The target was a lipid/polyisoprenoid-binding YceI-like domain-containing protein from Bacteroidota.

Target sequence: MKKVSFILSALAFVAFTQTSIAAPSTSPVSTKASSIVWNAKKVTGEHTGTIGISAGKLVVNKNQITGGNFTIDMKSIVCKDITDPEYNKKFVGHISSGDFFEIEKFPTAQFVITKVAGNQVSGNLTIKGITKAISFPAQIAVNNGKVSAKANITIDRTDYDIKFGSKKFFESIGDKAIFDDFSLAVTLVSE

Starting minibinder sequence: LDPEQRRALARILRPFRRVLRAMGMDPSSEEAIIRLLREVFHDDLDPVEIRRALAIHHEVVREAQ

The predicted pose of the binder on its target:
């Protein structure tokens, strides 16, 4: 009787110790600690500013990023370098309009990670309702479940039907006023 | 401006005097040139960008002489 009782107790104890198998976890993105700095060149100069991440998740498995998704708030776009408020408002108004981002129709952009291989991140970026696969190197660190990442990403605006229209008679000339590429300096921090 | 920006801007500005004349405007008027700049480059050019464009336009005109 006592010998059988001890065996059952030992089996129950072993069963509890096996519940610690690591499973994929999600870590929310800190919208306060994360940032996107954009830069774009025109033939007349260049502009820089910020855009906010409104929500995001990182999937962590075995202390490595294996997935994630991020929502970018297109309505949060800010131009930092134009100091005159009138021209700042005009510029932000222009890039928010149907020539560029059409923010009233497309208030968010999305990025969904599809693969992470070493420092190389691949995913699907949706801007203006158009989805393209992109791949870029990132500096990724995972410490005690907390993720930090930095990346410099170059985007070709023409992939997303982002245009710079001149008024009326000059429409085809106006698209030559900006370069196709813009850059994003991304800092991503999990909560 | 870097050399690529200067070349691209000069290329756009090269026909400006002819375009202004075709529109019935004084091609030597600074106000007319600025008005055409805003039609071509959108009305969001700041004063620094306008000064750069005027400087490059002057170089284009001088080189055509």
């Amino acid at each position: 009787m006592k010998k059988v009782s001890f065996i059952l107790s030992a089996l129950a104890f072993v069963a509890f110790t096996q519940t610690s198998i690591a499973a994929p976890s999600t870590s929310p993105v800190s919208t306060k600690a994360s940032s996107i700095v954009w830069n774009a060149k025109k033939v007349t100069g260049e502009h820089t500013g910020t855009i906010g991440i409104s929500a995001g998740k990182l999937v962590v498995n075995k202390n490595q990023i294996t997935g994630g998704n991020f929502t970018i708030d297109m309505k949060s776009i800010v131009c930092k370098d134009i100091t005159d408020p009138e021209y700042n408002k005009k510029f932000v108004g222009h890039i928010s309009s149907g020539d560029f981002f059409e923010i009233e129709k497309f208030p968010t952009a999305q990025f969904v990670i599809t693969k992470v291989a070493g420092n190389q991140v691949s995913g699907n970026l949706t801007i203006k309702g158009i989805t393209k696969a992109i791949s870029f190197p990132a500096q990724i660190a995972v410490n005690n479940g907390k993720v930090s990442a930095k990346a410099n990403i170059t985007i070709d605006r023409t992939d997303y039907d982002i245009k710079f229209g001149s008024k009326k008679f000059f429409e085809s000339i106006g698209d030559k006023a900006i370069f196709d590429d813009f850059s994003l300096a991304v800092t991503l921090v999990s909560e | 401006l870097d050399p690529e920006q200067r070349r691209a801007l000069a290329r756009i500005l090269r026909p400006f005097r002819r375009v202004l004349r075709a529109m019935g405007m004084d091609p030597s008027s600074e106000e007319a040139i600025i008005r055409l700049l805003r039609e071509v480059f959108h009305d969001d050019l700041d004063p620094v960008e306008i000064r750069r464009a005027l400087a490059i336009h002057h170089e284009v005109v001088r080189e055509a002489q």

All structures and outcomes described here were predicted computationally, and none was tested by experiment.

## Step 1: V19A, E39G, A53V, L54K

Together, V19A, E39G, A53V and L54K were predicted to weaken binding relative to the starting design, which remained the reference. Binder Val19 and Glu39 had rested against target Phe170, whereas Ala53 and Leu54 had no steady target partners. The variant could not be placed reliably, so poorer coverage of Phe170 was only a possible cause.

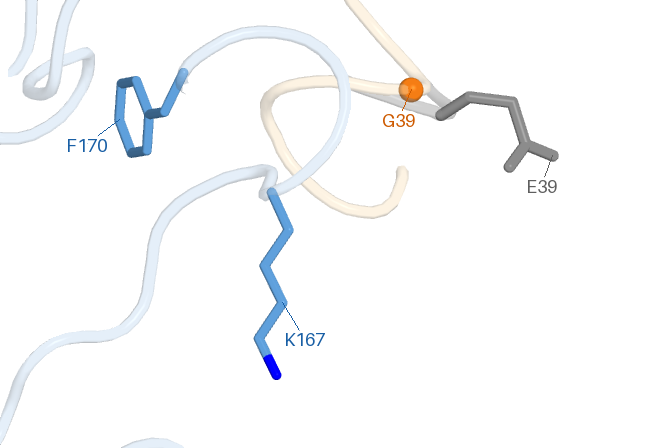
E39G beside target Lys167 and Phe170, with the old side chain gray, the new one orange and target residues blue. Each close-up shows one of several predicted models, with close polar atoms joined by dashes; only those that persist from model to model count as bonds in the text.

## Step 2: L1V, H58R

The predicted effect of L1V with H58R was strongly negative. Binder Leu1 had leaned on target Thr44, while His58 in helix 3 made no lasting target contact. No dependable binding arrangement emerged, and the old contacts hardly explained so large a decline.

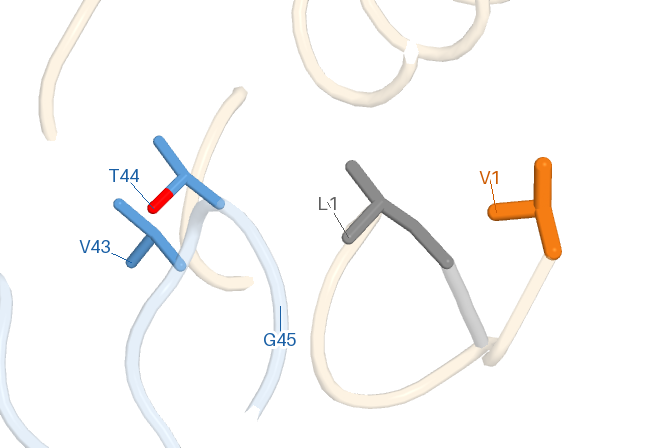
L1V near target Val43, Thr44 and Gly45.

## Step 3: I12M, M23L, V40S, L45F

Combining I12M, M23L, V40S and L45F was expected to hurt badly, and left the binder's placement uncertain. Binder Ile12 had contacted target Val43, Ile173 and Lys176, and binder Val40 had covered target Phe170 and Ile173. The other edited residues only grazed the target. A polar serine may have suited this hydrophobic patch poorly.

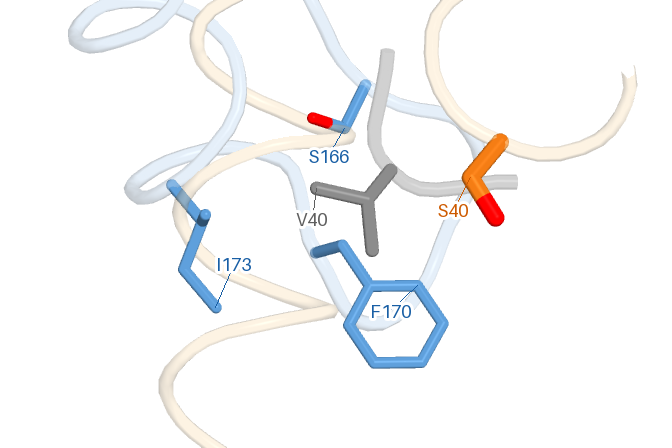
V40S, overlaid on the earlier pose, with target Ser166, Phe170 and Ile173.

## Step 4: F16L, H42K, D43N, D44N

F16L, H42K, D43N and D44N were jointly predicted to be very damaging. In the binder's loop, His42 had touched target His94 and Phe164, Asp43 had formed a salt bridge with target Lys90, and Asp44 had hydrogen-bonded to target His94. Removing negative charge beside a lysine was a plausible cost, though no trustworthy complex was available to check.

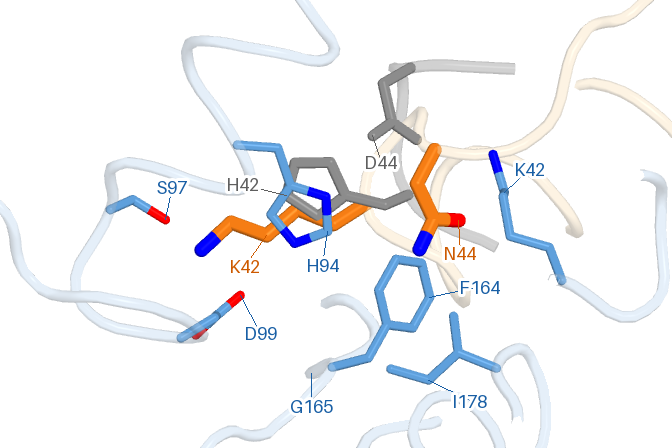
H42K and D44N, overlaid on the earlier pose, with target residues including Lys42, His94, Asp99 and Phe164.

## Step 5: R11E, R52N

With R11E and R52N, the modelled interface improved, and this variant became the reference. Binder Asn52 in helix 3 kept arginine's hydrogen bond to the target Thr44 backbone, while position 11 still had no steady partner. Target Lys42 gained a salt bridge from binder Asp44 and packing from binder Glu49. A less positive binder may have suited this lysine-rich site, but neither edit could be credited alone.

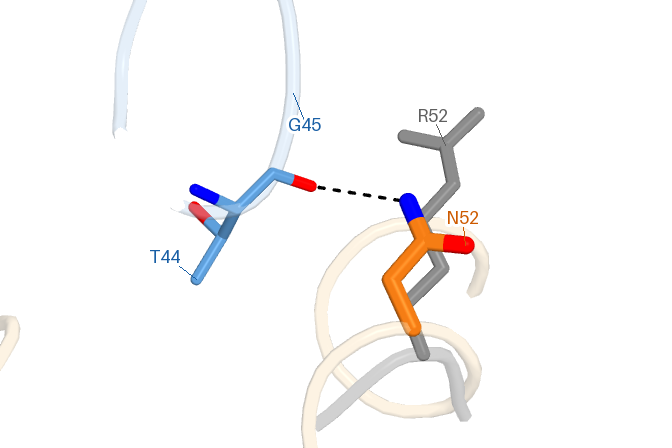
R52N beside target Thr44 and Gly45.

## Step 6: E39A, F41P, L45F, E49F

E39A, F41P, L45F and E49F were predicted to weaken binding greatly, with no clear docking position. Binder Glu39 and Glu49 had formed salt bridges with target Lys167 and Lys42, respectively, and binder Phe41 and Leu45 had both contacted target Thr44. The edits removed both charges, and proline may also have distorted the end of helix 2.

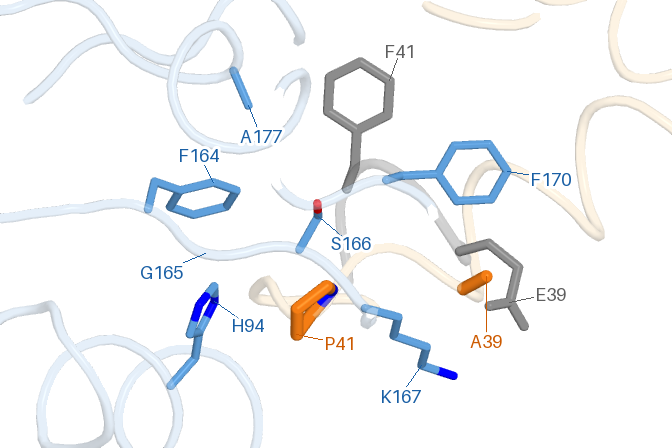
F41P and E39A, overlaid on the earlier pose, with target residues including Lys167, Phe170 and Ala177.

## Step 7: R38A, E49D

The modelled interface deteriorated with R38A and E49D. Binder Arg38 had only brushed target Tyr87, and Asp49 preserved the salt bridge to target Lys42 and the hydrogen bond to target Thr44. However, Lys42 lost its packing against position 49 and its bridge to binder Asp44. The shorter acid perhaps fitted less well, outweighing packing gained elsewhere.

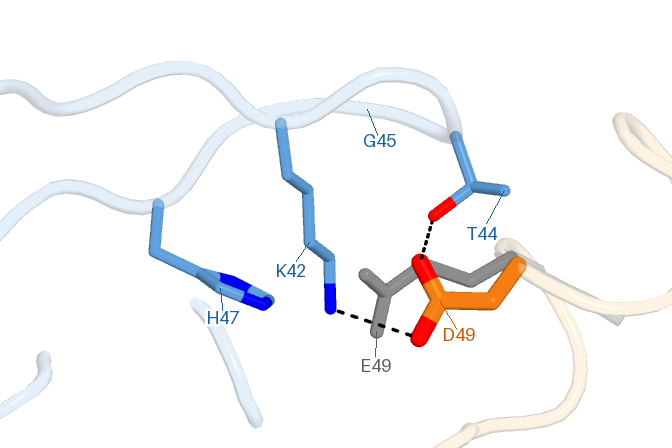
E49D with target Lys42, Thr44, Gly45 and His47.

## Step 8: A8L, H42K

A8L and H42K were predicted to be tolerated, with little net change, and were not kept. Binder Leu8 touched target Val43 and Phe179, as alanine had. At binder position 42, lysine traded histidine's contacts with target His94, Gly165 and Ser166 for a salt bridge to Asp175. Helix 1 also lost some packing, so gains and losses may have cancelled.

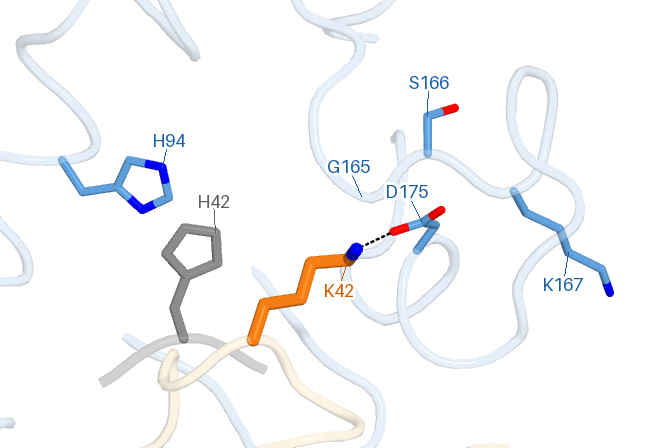
H42K with target His94, Gly165, Ser166, Lys167 and Asp175.

## Step 9: P15F, L20A

Pairing P15F with L20A in helix 1 had a strongly negative predicted effect. Binder Phe15 reached target Phe170 and Ile173, which proline had not, although some packing against target Val43, Lys90 and Lys176 disappeared. Binder position 20 had no steady target contact before or after. Shrinking it may have loosened the binder's own core, but this pair did not isolate that effect.

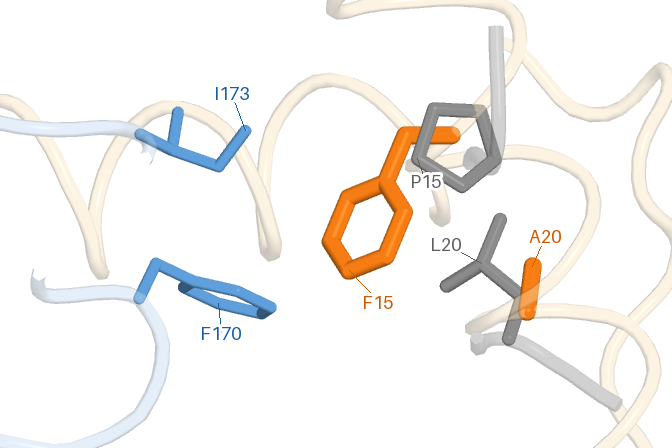
P15F and L20A with target Phe170 and Ile173.

## Step 10: L9K, V19S, E39F, E49D

L9K, V19S, E39F and E49D were expected to hurt severely, and yielded no convincing complex. Binder Leu9 had lain against target Val43 and Thr44, and binder Val19 against target Phe170, so charged or polar replacements probably matched poorly. Phenylalanine also could not reproduce binder Glu39's salt bridge with target Lys167.

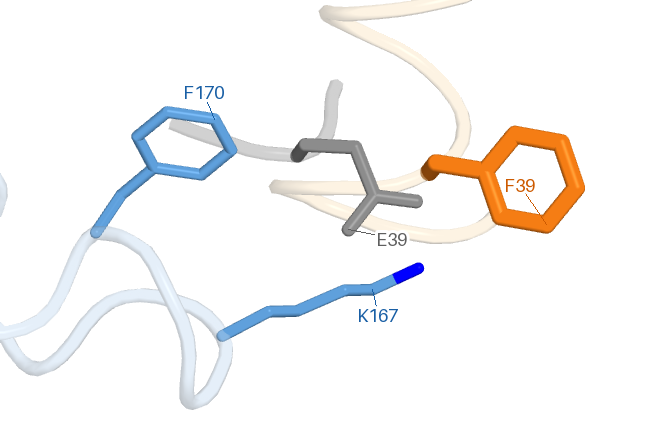
E39F, overlaid on the earlier pose, with target Lys167 and Phe170.

## Step 11: D44P, E49H

After D44P and E49H, the modelled interface deteriorated sharply, and the new contacts could not be trusted. Binder Asp44 and Glu49 had both paired with target Lys42, while hydrogen-bonding to target His94 and Thr44, respectively. Losing both carboxylates likely dismantled this polar network.

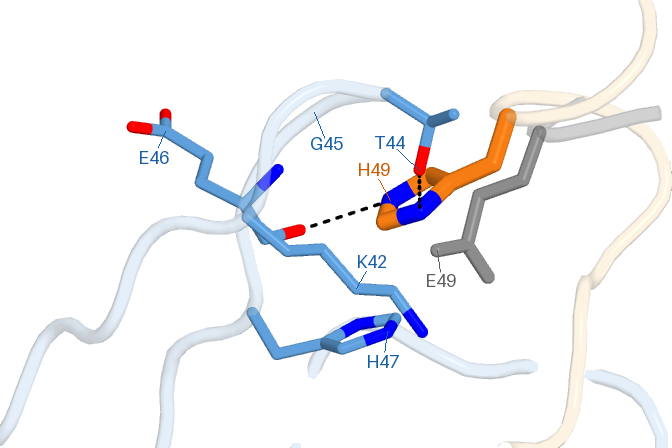
E49H with target Lys42, Thr44, Gly45, Glu46 and His47.

## Step 12: D2E, V40H, D44L, A53H

The set D2E, V40H, D44L and A53H was predicted to be highly damaging, leaving the binding geometry unresolved. Glutamate retained the charge that had paired binder Asp2 with target Lys41. Leucine, however, could not supply binder Asp44's polar bonds, and histidine may have fitted badly where binder Val40 had met target Phe170 and Ile173.

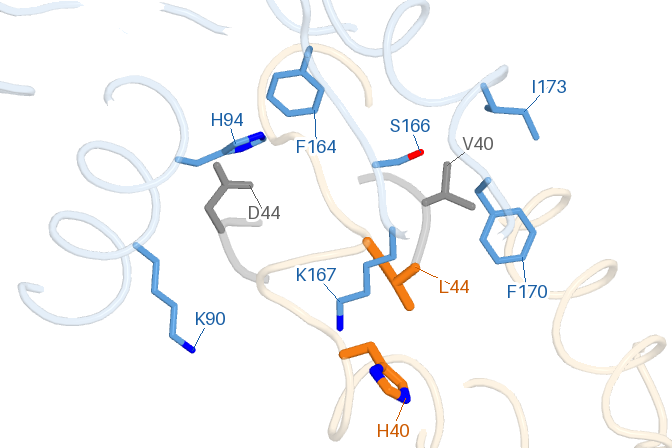
D44L and V40H, overlaid on the earlier pose, with target residues including Lys90, His94, Phe170 and Ile173.

## Step 13: P15F, F16L, M23R, H42K

P15F, F16L, M23R and H42K were together predicted to strengthen binding, and all entered the reference. Binder Phe15 and Leu16 made new contacts with target Phe170, with Phe15 also reaching Ile173, while binder Arg23 only skimmed that patch. Binder Lys42 gave up histidine's contact with target His94 but formed a salt bridge with Asp99 and kept a hydrogen bond to the Gly165 backbone.

Broader hydrophobic coverage and the new charge pair plausibly outweighed packing lost elsewhere. P15F, F16L and H42K had each appeared in discarded variants, a reminder that a combination's outcome need not apply to each edit.

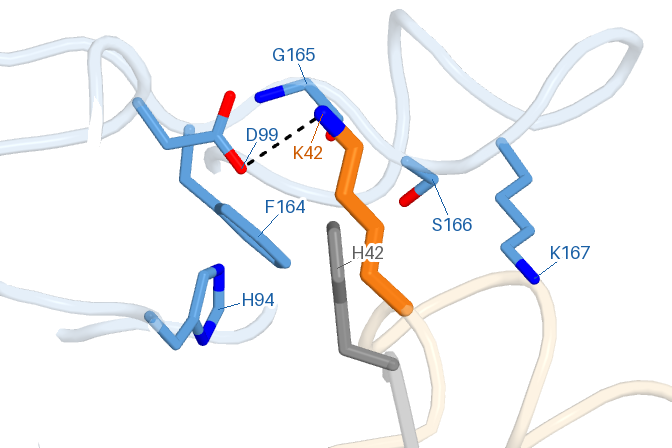
H42K with target His94, Asp99, Phe164, Gly165, Ser166 and Lys167.

## Step 14: S28N, D44N

For S28N with D44N, the predicted effect was negative. Binder loop position 28 had no steady target partner in either form. Binder Asn44 kept the hydrogen bonds to target Lys42 and His94 but lost packing against His94, and binder Val19 lost contact with target Phe170. The acid's charge may have mattered even without a salt bridge in this reference.

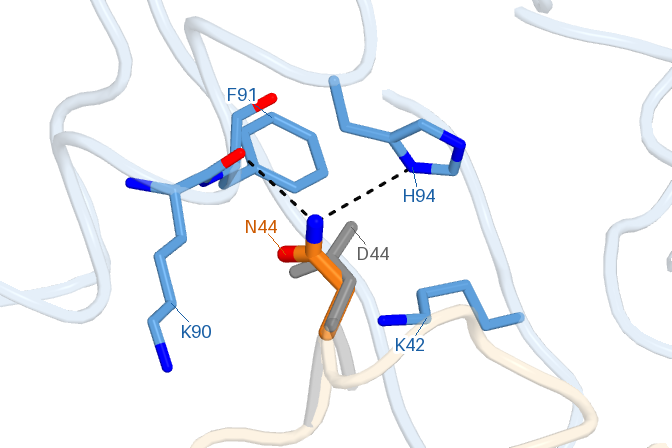
D44N with target Lys42, Lys90, Phe91 and His94.

## Step 15: D43G, D46S

The loop edits D43G and D46S were predicted to weaken binding, so the reference stood. Glycine removed binder Asp43's salt bridge, by then with target Lys167, and binder Ser46 only grazed target Tyr87, against which aspartate had rested. Lost charge and a more flexible loop could both have contributed.

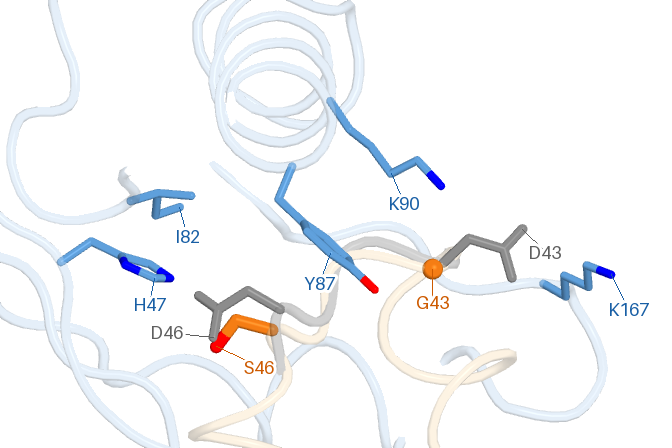
D46S and D43G with target His47, Ile82, Tyr87, Lys90 and Lys167.

## The final design and what the predictions favored

The best design overall was: LDPEQRRALAEILRFLRRVLRARGMDPSSEEAIIRLLREVFKDDLDPVEIRNALAIHHEVVREAQ

It carried R11E, P15F, F16L, M23R, H42K and R52N. Its interface was modelled with confidence and was predicted to be far better than the starting one.

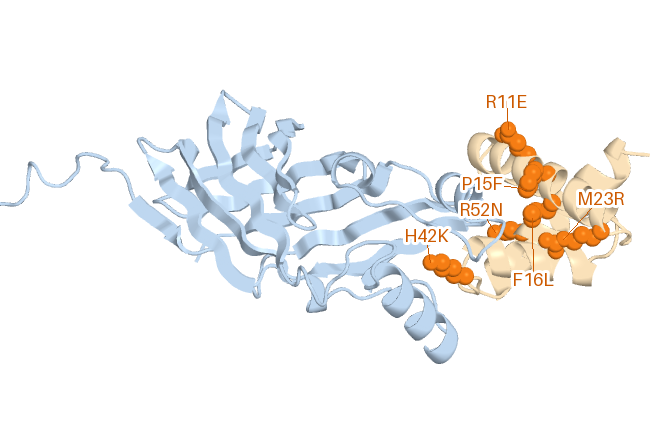
The final complex, with the target pale blue, the binder pale orange and side chains changed from the start as orange spheres.

The predictions favored hydrophobic side chains at binder positions 15, 16, 19, 36 and 40 around target Phe170, and at 9, 12 and 41 along the target's Val43 and Thr44 loop. Binder Gln5 and Asn52 supplied hydrogen bonds to the target backbone nearby.

They also favored acids facing the target's lysines: binder Asp43 for Lys167, and binder Glu49, apparently better than aspartate, for Lys42. Binder Asp44 suited target His94, binder Asp46 rested on target Tyr87, and lysine at binder position 42 could reach target Asp99.

The changes to avoid were polar substitutions in the hydrophobic contacts, removal of these acids, prolines at binder positions 41 and 44, and possibly shrinking binder Leu20. Because every step combined edits, these preferences remained inferences.